# A nanobody against the 4-vinyl reductase 4VR from Hippea

The surface that this nanobody covered on 4VR, a 4-vinyl reductase from Hippea, had two neighbouring parts. One was a helical stretch rich in positively charged side chains. The other was a patch of loop and strand residues that included a proline and the closing lysine and phenylalanine of the modelled chain.

Target sequence: MDKKLKEVCLDVDTECVLSHICYRYAAMVMSGLVEALEYFGGKQGTKVLRRILAKRIPMEMMEAMEVDPSLLKKFTKEDISKLLPEMIKSKGGPDLSIDMLSDGQIKFTLNECHFLPYSKSKGFCNITAGLMLGFAQMLSGKPMDIEEIQTIAKGGENCVFIAKPKF

Starting nanobody: QVQLQESGGGLVQAGGSLRLSCAASGNTLYIDTVGWYRQAPGKEREFVAGIEDIQTFYADSVKGRFTISRDNAKNTVYLQMNSLKPEDTAVYYCAASDDYDDKNYWGQGTQVTVSS

Predicted starting complex, target first:
Amino acid sequence: MDKKLKEVCLDVDTECVLSHICYRYAAMVMSGLVEALEYFGGKQGTKVLRRILAKRIPMEMMEAMEVDPSLLKKFTKEDISKLLPEMIKSKGGPDLSIDMLSDGQIKFTLNECHFLPYSKSKGFCNITAGLMLGFAQMLSGKPMDIEEIQTIAKGGENCVFIAKPKF
Amino acid sequence: QVQLQESGGGLVQAGGSLRLSCAASGNTLYIDTVGWYRQAPGKEREFVAGIEDIQTFYADSVKGRFTISRDNAKNTVYLQMNSLKPEDTAVYYCAASDDYDDKNYWGQGTQVTVSS
């Protein structure tokens, strides 16, 4: 472990230093990749990013949280929308709430941004949007669009995303 | 402008099969998602199946019986409907989403009737 790395970590133990380096490195790489997608692909590039994340992340997150798939069969989609924020929070994720709206829209509210401590790039809002889109498609079972209403990184009090059916 | 044309509907006995086609024409370069909706008389229009890139989506009522697929060379999306039930009787609409202008396009619909 590099001695200088221990000096920048608020918790000076080796686990803290490794975690800080890993998160900052990941945030830096993700920031650069999102910026590259925006530079070369514009609006279409960020849409592709959101769709890729929406396809891959919900199942990989559930597996990483060690959720038994057979337990999911016991719950309605409404129940899952209430359980998922609690599971995420219990594993150290952000304070999330999910509201299933009457017109088939789904509202995601995050009261904190876990990317800001590691990167000042606002491109992370596209990563969060992709994650929320993935949850929206899992909950609805149909193709959805995601709209960023406001985010903490861009001066909002919280992050709000609304997913709606594509059609 | 994108135009969608459904075909392949008709009358079929319960347990039978039909294949619906949705042919897209016009400025289709930015068409990303194509889906099928259906509407039975007196009911709200409901989602049936969708395809976005290679990812497929199915309503619970049709999983295992219906298969959506895409032929990009022909700008055509197919809905293979197997093990048809009387409850599948409806007008089936093709819909497409254009990423460039964020507009949705709908076909005129094709009738599917499943007799007992």
């Amino acid at each position: 472990m590099d001695k200088k790395l221990k000096e920048v970590c608020l918790d000076v133990d080796t686990e803290c230093v490794l975690s800080h380096i890993c998160y900052r490195y990941a945030a830096m790489v993700m920031s650069g990749l999102v910026e590259a997608l925006e530079y070369f692909g514009g609006k279409q590039g960020t849409k592709v990013l959101r769709r890729i994340l929406a396809k891959r992340i919900p199942m990989e997150m559930m597996e990483a949280m060690e959720v038994d798939p057979s337990l999911l069969k016991k719950f309605t989609k409404e129940d899952i929308s209430k359980l998922l924020p609690e599971m995420i929070k219990s594993k150290g994720g952000p304070d999330l709430s999910i509201d299933m709206l009457s017109d088939g829209q789904i509202k995601f509210t995050l009261n904190e941004c876990h990317f800001l401590p590691y990167s000042k790039s606002k491109g992370f809002c596209n990563i969060t949007a992709g994650l929320m889109l993935g949850f929206a498609q899992m909950l609805s079972g149909k193709p959805m669009d995601i709209e960023e209403i406001q985010t903490i990184a861009k001066g909002g009090e919280n992050c709000v995303f609304i997913a709606k059916p594509k059609f | 402008q994108v135009q969608l044309q459904e075909s392949g509907g008709g009358l079929v006995q319960a347990g039978g099969s039909l294949r619906l086609s949705c042919a897209a024409s016009g400025n289709t370069l930015y068409i990303d998602t194509v889906g099928w909706y259906r509407q039975a008389p007196g009911k709200e229009r409901e989602f049936v199946a969708g395809i976005e890139d290679i990812q497929t989506f199915y309503a619970d009522s049709v999983k295992g019986r219906f298969t959506i697929s895409r032929d990009n060379a022909k700008n055509t999306v197919y809905l293979q409907m197997n093990s048809l039930k009387p409850e599948d009787t409806a007008v089936y609409y093709c819909a497409a989403s254009d990423d460039y202008d964020d507009k949705n396009y709908w076909g005129q619909g094709t009738q599917v009737t499943v007799s007992s």

Residues are numbered sequentially along each chain, without an antibody numbering scheme. In the starting model, acidic binder residues paired with target Lys43, Lys47, Arg51 and Lys166. Binder Phe47 and Phe57 lay against the target loop around Pro143, while framework and CDR (binding loop) residues surrounded target Phe167.

All structures and binding effects here were computed, and only experiments could confirm them. Each step was compared with the parent, meaning the best design at that point.

## 1. Ala95Leu

Replacing Ala95 with leucine at the base of CDR3 was predicted to impair binding severely. The alanine methyl group had rested against target Phe167, and with leucine the nanobody could not be placed reliably. The larger side chain probably lacked room beside the ring. Alanine stayed.

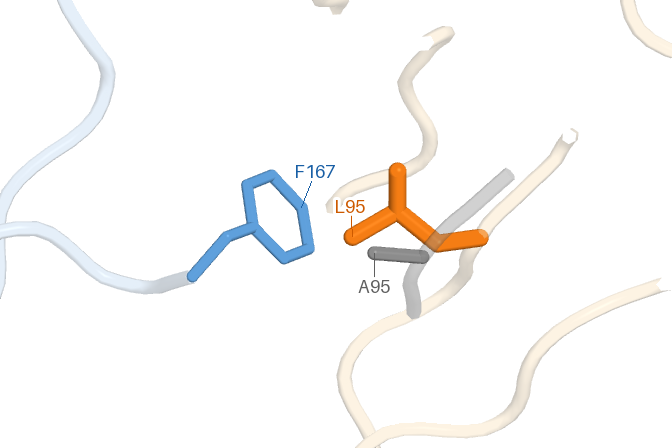
Ala95Leu is shown beside target Phe167, with the old side chain gray, the new one orange and the target residue blue. Dashes in these pictures mark polar contacts in a single prediction; only those that persist from model to model count as bonds in the text.

## 2. Gly35Trp

Gly35Trp, in CDR1, ranked far worse than the parent. Glycine had only grazed target Phe167, and the tryptophan variant gave no trustworthy binding arrangement. Any space next to the glycine was presumably much too small for an indole ring, and the replacement was dropped.

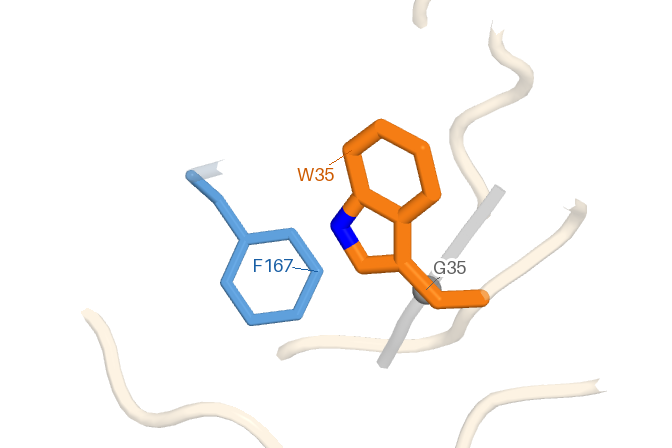
Gly35Trp is shown with target Phe167.

## 3. Ser97Phe

Computed binding went up with Ser97Phe in CDR3, and this design became the parent. Serine had touched target Phe167, whereas phenylalanine lay against Lys166 as well. An aromatic ring can cover both a neighbouring ring and the hydrocarbon stem of a lysine, which may explain the gain. Elsewhere, binder Thr33 gained a hydrogen bond to Lys166, and binder Asp102 came near the similarly charged target Asp145.

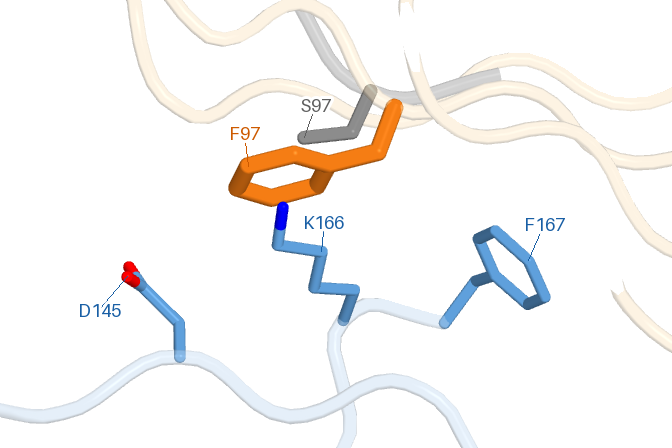
Ser97Phe is shown with target Asp145, Lys166 and Phe167.

## 4. Phe97Tyr

Phe97Tyr left predicted binding about level. The ring still covered target Lys166 and Phe167, and tyrosine added a hydrogen bond to target Asp145. That bond may only have repaid the cost of taking polar groups out of water. The parent kept phenylalanine.

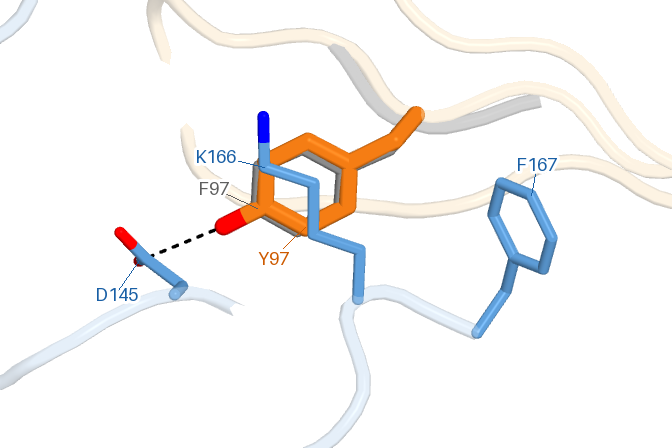
Phe97Tyr appears beside target Asp145, Lys166 and Phe167.

## 5. Gly35Ala

With Gly35Ala, the design ranked about the same, so glycine remained. The added methyl group made fuller contact with target Phe167, but binder Tyr37 lost a hydrogen bond to that residue's backbone. The two effects may have cancelled, at a site that seemed to have room for a methyl though not for tryptophan.

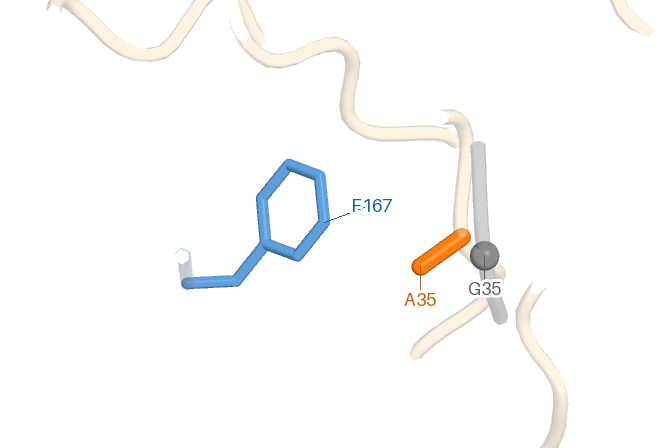
Gly35Ala is drawn next to target Phe167.

## 6. Phe97Trp

The modelled interface improved with Phe97Trp, which was carried forward. Tryptophan preserved the contacts with target Lys166 and Phe167 and extended onto Asp145, so its broader ring probably covered this patch more completely. Binder Asp53 also switched its salt bridge from target Lys55 to Arg51, which may have contributed.

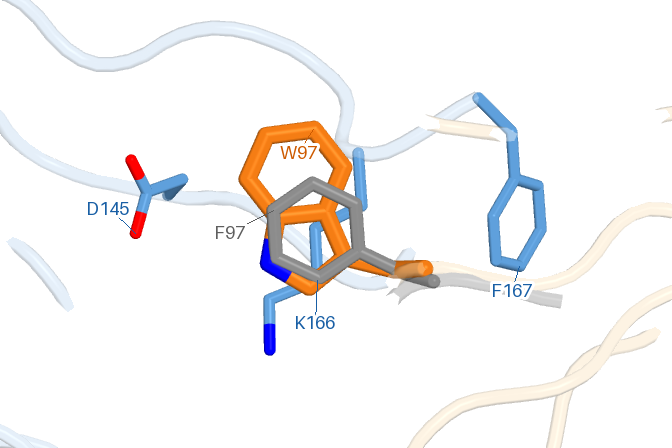
Phe97Trp is shown with target Asp145, Lys166 and Phe167.

## 7. Asp99Asn

Asp99Asn, in CDR3, was expected neither to help nor to hurt, and was not adopted. The neutral amide gave up salt bridges to target Arg51 and Lys166. The residue's backbone kept its hydrogen bond to target Lys47 but lost the one to Gln44. Binder Asp32 picked up a salt bridge to Lys166, suggesting that a nearby acid could partly cover for the missing charge.

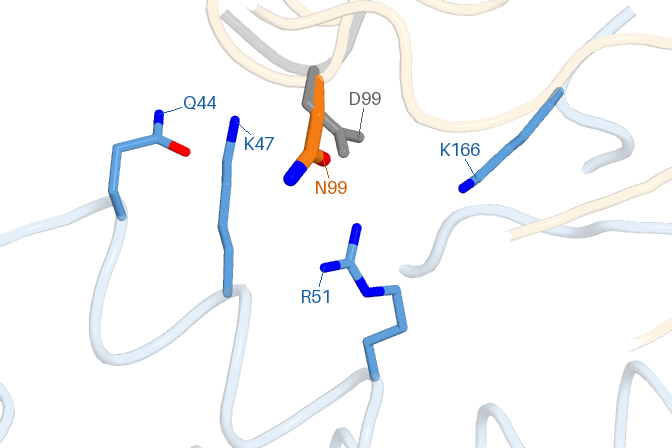
Asp99Asn appears among target Gln44, Lys47, Arg51 and Lys166.

## 8. Phe57Met

Computed binding went down with Phe57Met in CDR2. Phenylalanine had spanned target Gln137, Gly141, Lys142 and Pro143, while methionine reached only Lys142 and Pro143. Several salt bridges rearranged elsewhere, but the simplest reading was that a flat ring covered this loop better than a narrow, flexible chain. Phe57 was retained.

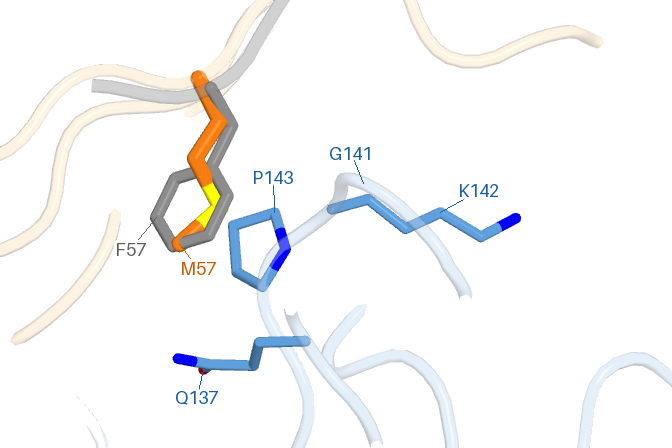
Phe57Met is shown with target Gln137, Gly141, Lys142 and Pro143.

## 9. Tyr58Phe

Tyr58Phe, also in CDR2, made no appreciable difference to predicted binding. Either ring merely brushed target Gly141, so the hydroxyl group apparently had little to do at the interface. The parent was unchanged.

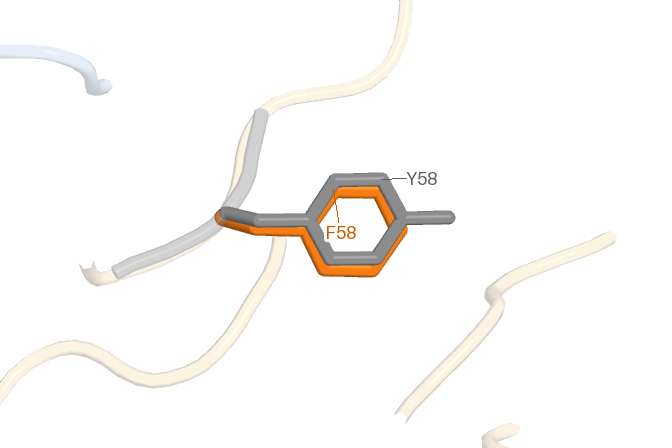
Tyr58Phe is shown with no target residue close enough to be drawn.

## 10. Asp32His

Asp32His, in CDR1, was predicted to improve binding and entered the parent. Aspartate had formed a salt bridge with target Arg51, and histidine lay against that arginine instead. Binder Tyr100 gained a hydrogen bond from its backbone to target Lys43. Binder Asp99 traded its backbone bond to target Lys47 for packing and lost its salt bridge to Lys166. An imidazole ring can sit favorably on the flat end of arginine, although the adjustments in CDR3 could also have accounted for the gain.

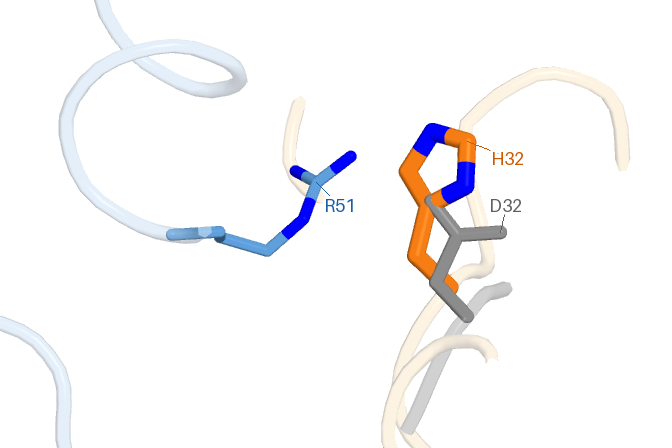
Asp32His is drawn beside target Arg51.

## 11. Ala95Lys

The modelled interface deteriorated sharply with Ala95Lys, which was discarded. Where alanine had met target Phe167, lysine found no stable partner, and the nanobody shifted on the target. Binder Phe47 now touched Phe167, binder Tyr37 lost its bond to the Phe167 backbone, and binder Thr33 left target Pro143. Together with the leucine result, this suggested a site too tight for long side chains, with charge a possible further penalty.

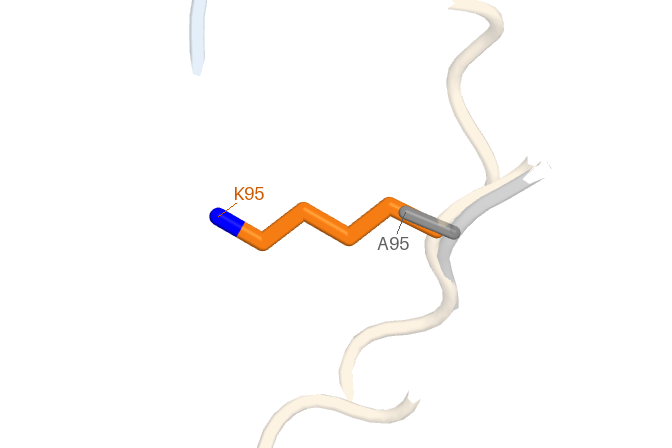
Ala95Lys is shown with the old binder laid onto the new pose and no target residue near enough to draw.

## 12. Glu52Pro

Glu52Pro, in CDR2, was expected to hurt binding badly, and glutamate stayed. It had lain against target Arg51 and formed a salt bridge with Lys166, whereas proline touched only Pro143. The hydrogen bond from binder Tyr37 to target Phe167 and the salt bridge from binder Asp53 to Arg51 also disappeared. Proline both removes the charge and restricts the backbone, and this step could not separate those effects.

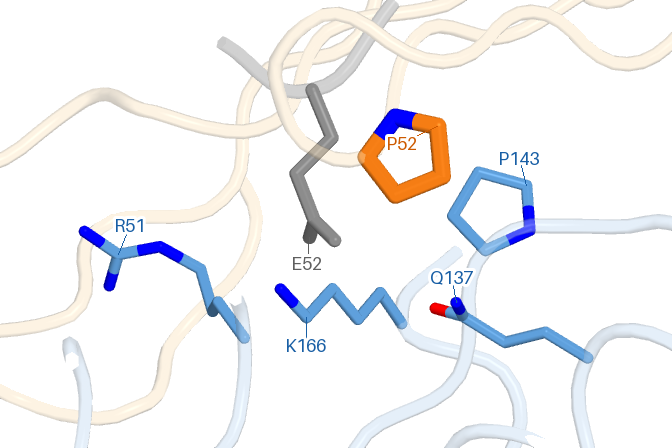
Glu52Pro appears with target Arg51, Gln137, Pro143 and Lys166.

## 13. Trp97Asp

Trp97Asp ranked worse than the parent and was set aside. Aspartate still touched target Lys166 and Phe167 and even formed a salt bridge with the lysine, but it brought a negative charge close to target Asp145. Binder Thr33, Tyr37 and Tyr100 lost hydrogen bonds to the target. Repulsion and the loss of the broad ring probably outweighed the new charge pair.

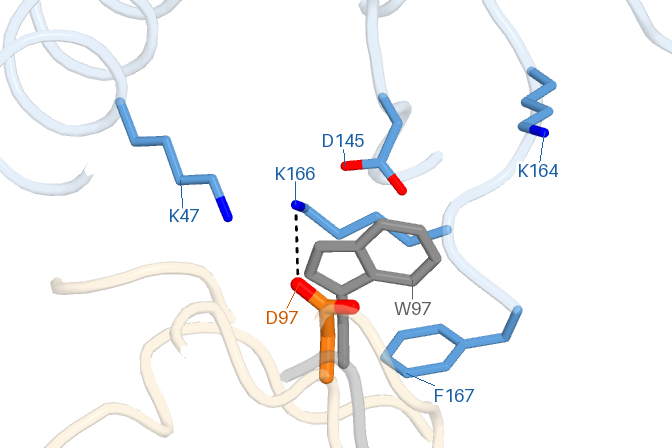
Trp97Asp is shown with target Lys47, Asp145, Lys164, Lys166 and Phe167.

## 14. Trp97Glu

Trp97Glu lowered computed binding, so tryptophan remained. Like aspartate, glutamate paired with target Lys166, touched Phe167 and sat near Asp145, and binder Thr33 again lost its bond to Lys166. The longer reach did not rescue the acid, supporting the inference that this site preferred aromatic surface to negative charge.

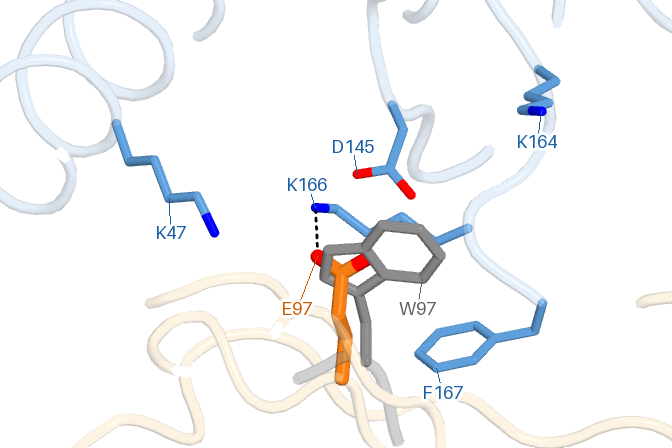
Trp97Glu is drawn among target Lys47, Asp145, Lys164, Lys166 and Phe167.

## 15. Ile54Leu

The ranking held about steady with Ile54Leu in CDR2. Both isomers made only glancing contact with target Lys55, so moving the branch point probably changed little that the target could sense. Isoleucine was kept.

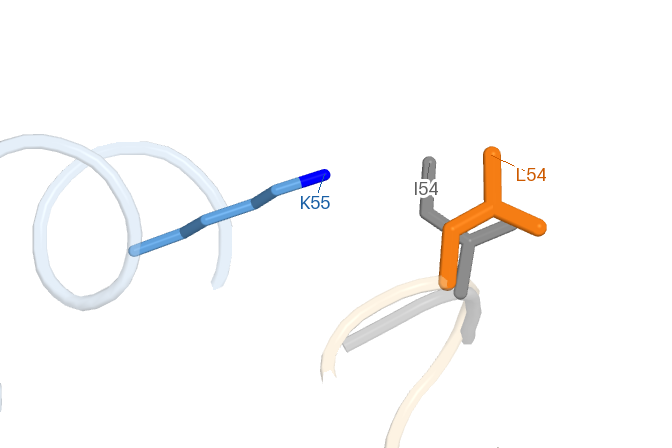
Ile54Leu is shown near target Lys55.

## 16. Asp99Met

Asp99Met was predicted to impair binding and was not carried forward. Methionine lay against target Lys47 and Val48 and bonded to Lys47 through its backbone, but lost aspartate's salt bridge to Arg51 and backbone bond to Gln44. Binder Tyr100 moved its backbone bond from target Lys43 to Gln44. Since asparagine had been tolerated in an earlier parent, lost charge alone was a doubtful explanation. The site may have preferred a short polar side chain, or the charge may have mattered more once binder Asp32 was gone.

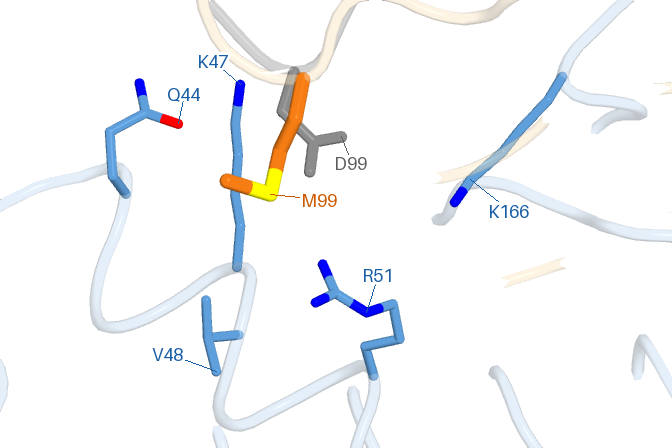
Asp99Met appears with target Gln44, Lys47, Val48, Arg51 and Lys166.

## 17. Asn104Arg

Computed binding fell steeply with Asn104Arg in CDR3. Asparagine had hydrogen bonded to the backbone of target Lys166, which arginine scarcely contacted, and binder Trp106 lost its contact with target Phe167. A short amide probably suited the spacing, while a long cation may have been unwelcome beside a lysine. The parent kept Asn104.

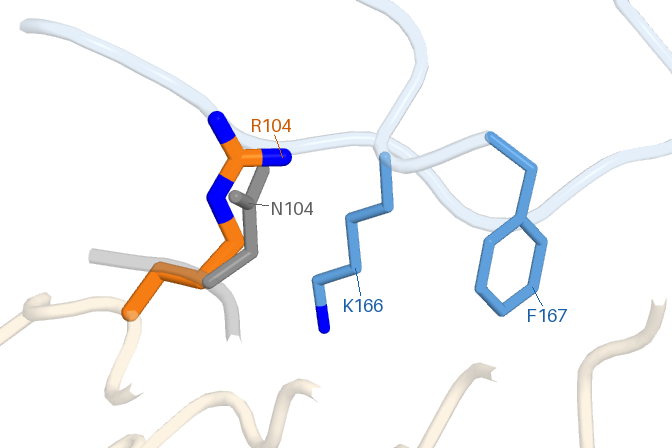
Asn104Arg is shown beside target Lys166 and Phe167.

## 18. Thr33Ile

Thr33Ile, in CDR1, ranked far worse, and threonine stayed. Isoleucine preserved contact with target Pro143 and Phe167 but lost both the packing and the hydrogen bond with Lys166. Contacts along the target helix also rearranged, including loss of the salt bridge from binder Asp102 to Lys43. Both side chains branch at the same carbon, so the missing hydroxyl or the extra bulk was the likely cause.

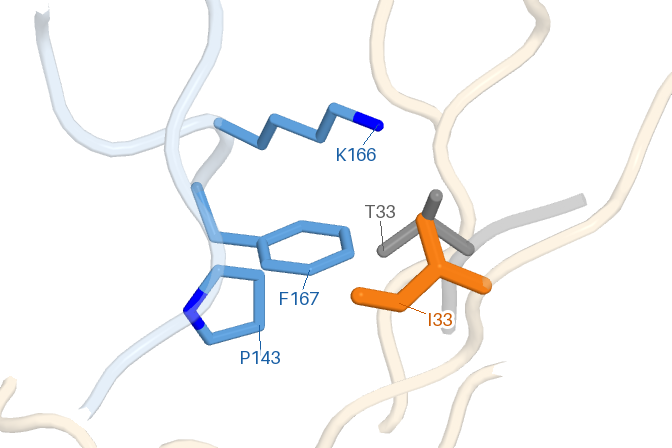
Thr33Ile is drawn with target Pro143, Lys166 and Phe167.

## The resulting design and the target's preferences

The best design was the one from step 10, carrying Asp32His and Ser97Trp, the latter reached by way of phenylalanine. It ranked far better than the starting nanobody, and its interface was predicted with confidence.

Final nanobody: QVQLQESGGGLVQAGGSLRLSCAASGNTLYIHTVGWYRQAPGKEREFVAGIEDIQTFYADSVKGRFTISRDNAKNTVYLQMNSLKPEDTAVYYCAAWDDYDDKNYWGQGTQVTVSS

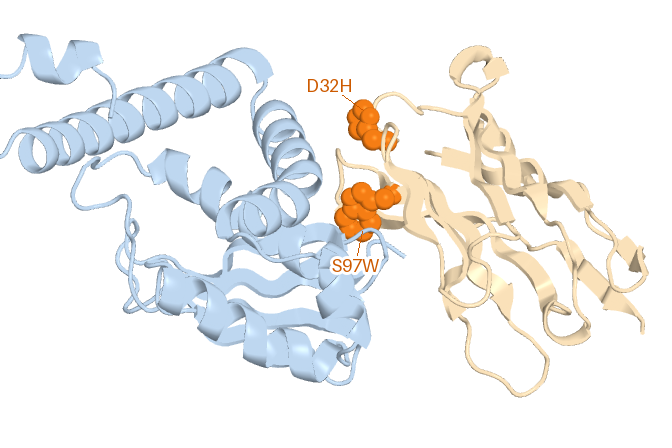
The whole final complex is shown with the target pale blue, the binder pale orange and the side chains that differ from the start, His32 and Trp97, as orange spheres.

The predictions favored a close fit around target Lys166 and Phe167. Binder position 97 did best with a large aromatic side chain, tryptophan above all, while nearby positions needed to stay small: alanine at 95, and glycine or alanine at 35. They also favored keeping binder Thr33, Glu52 and Asn104 as polar partners of Lys166, although each was tested with only one replacement. Framework Tyr37 and Trp106 completed the surroundings of Phe167 but were never varied.

Further out, the models preferred phenylalanine at binder position 57 over the target's Pro143 loop, histidine at 32 against target Arg51, and a short polar residue at 99. Conservative changes at the peripheral positions 54 and 58 made little difference. The predictions argued against bulk at 35 or 95, acids at 97, isoleucine at 33, proline at 52, methionine at 57 or 99, and arginine at 104. Although this surface was rich in positive charge, every computed gain came from placing a ring against its side chains.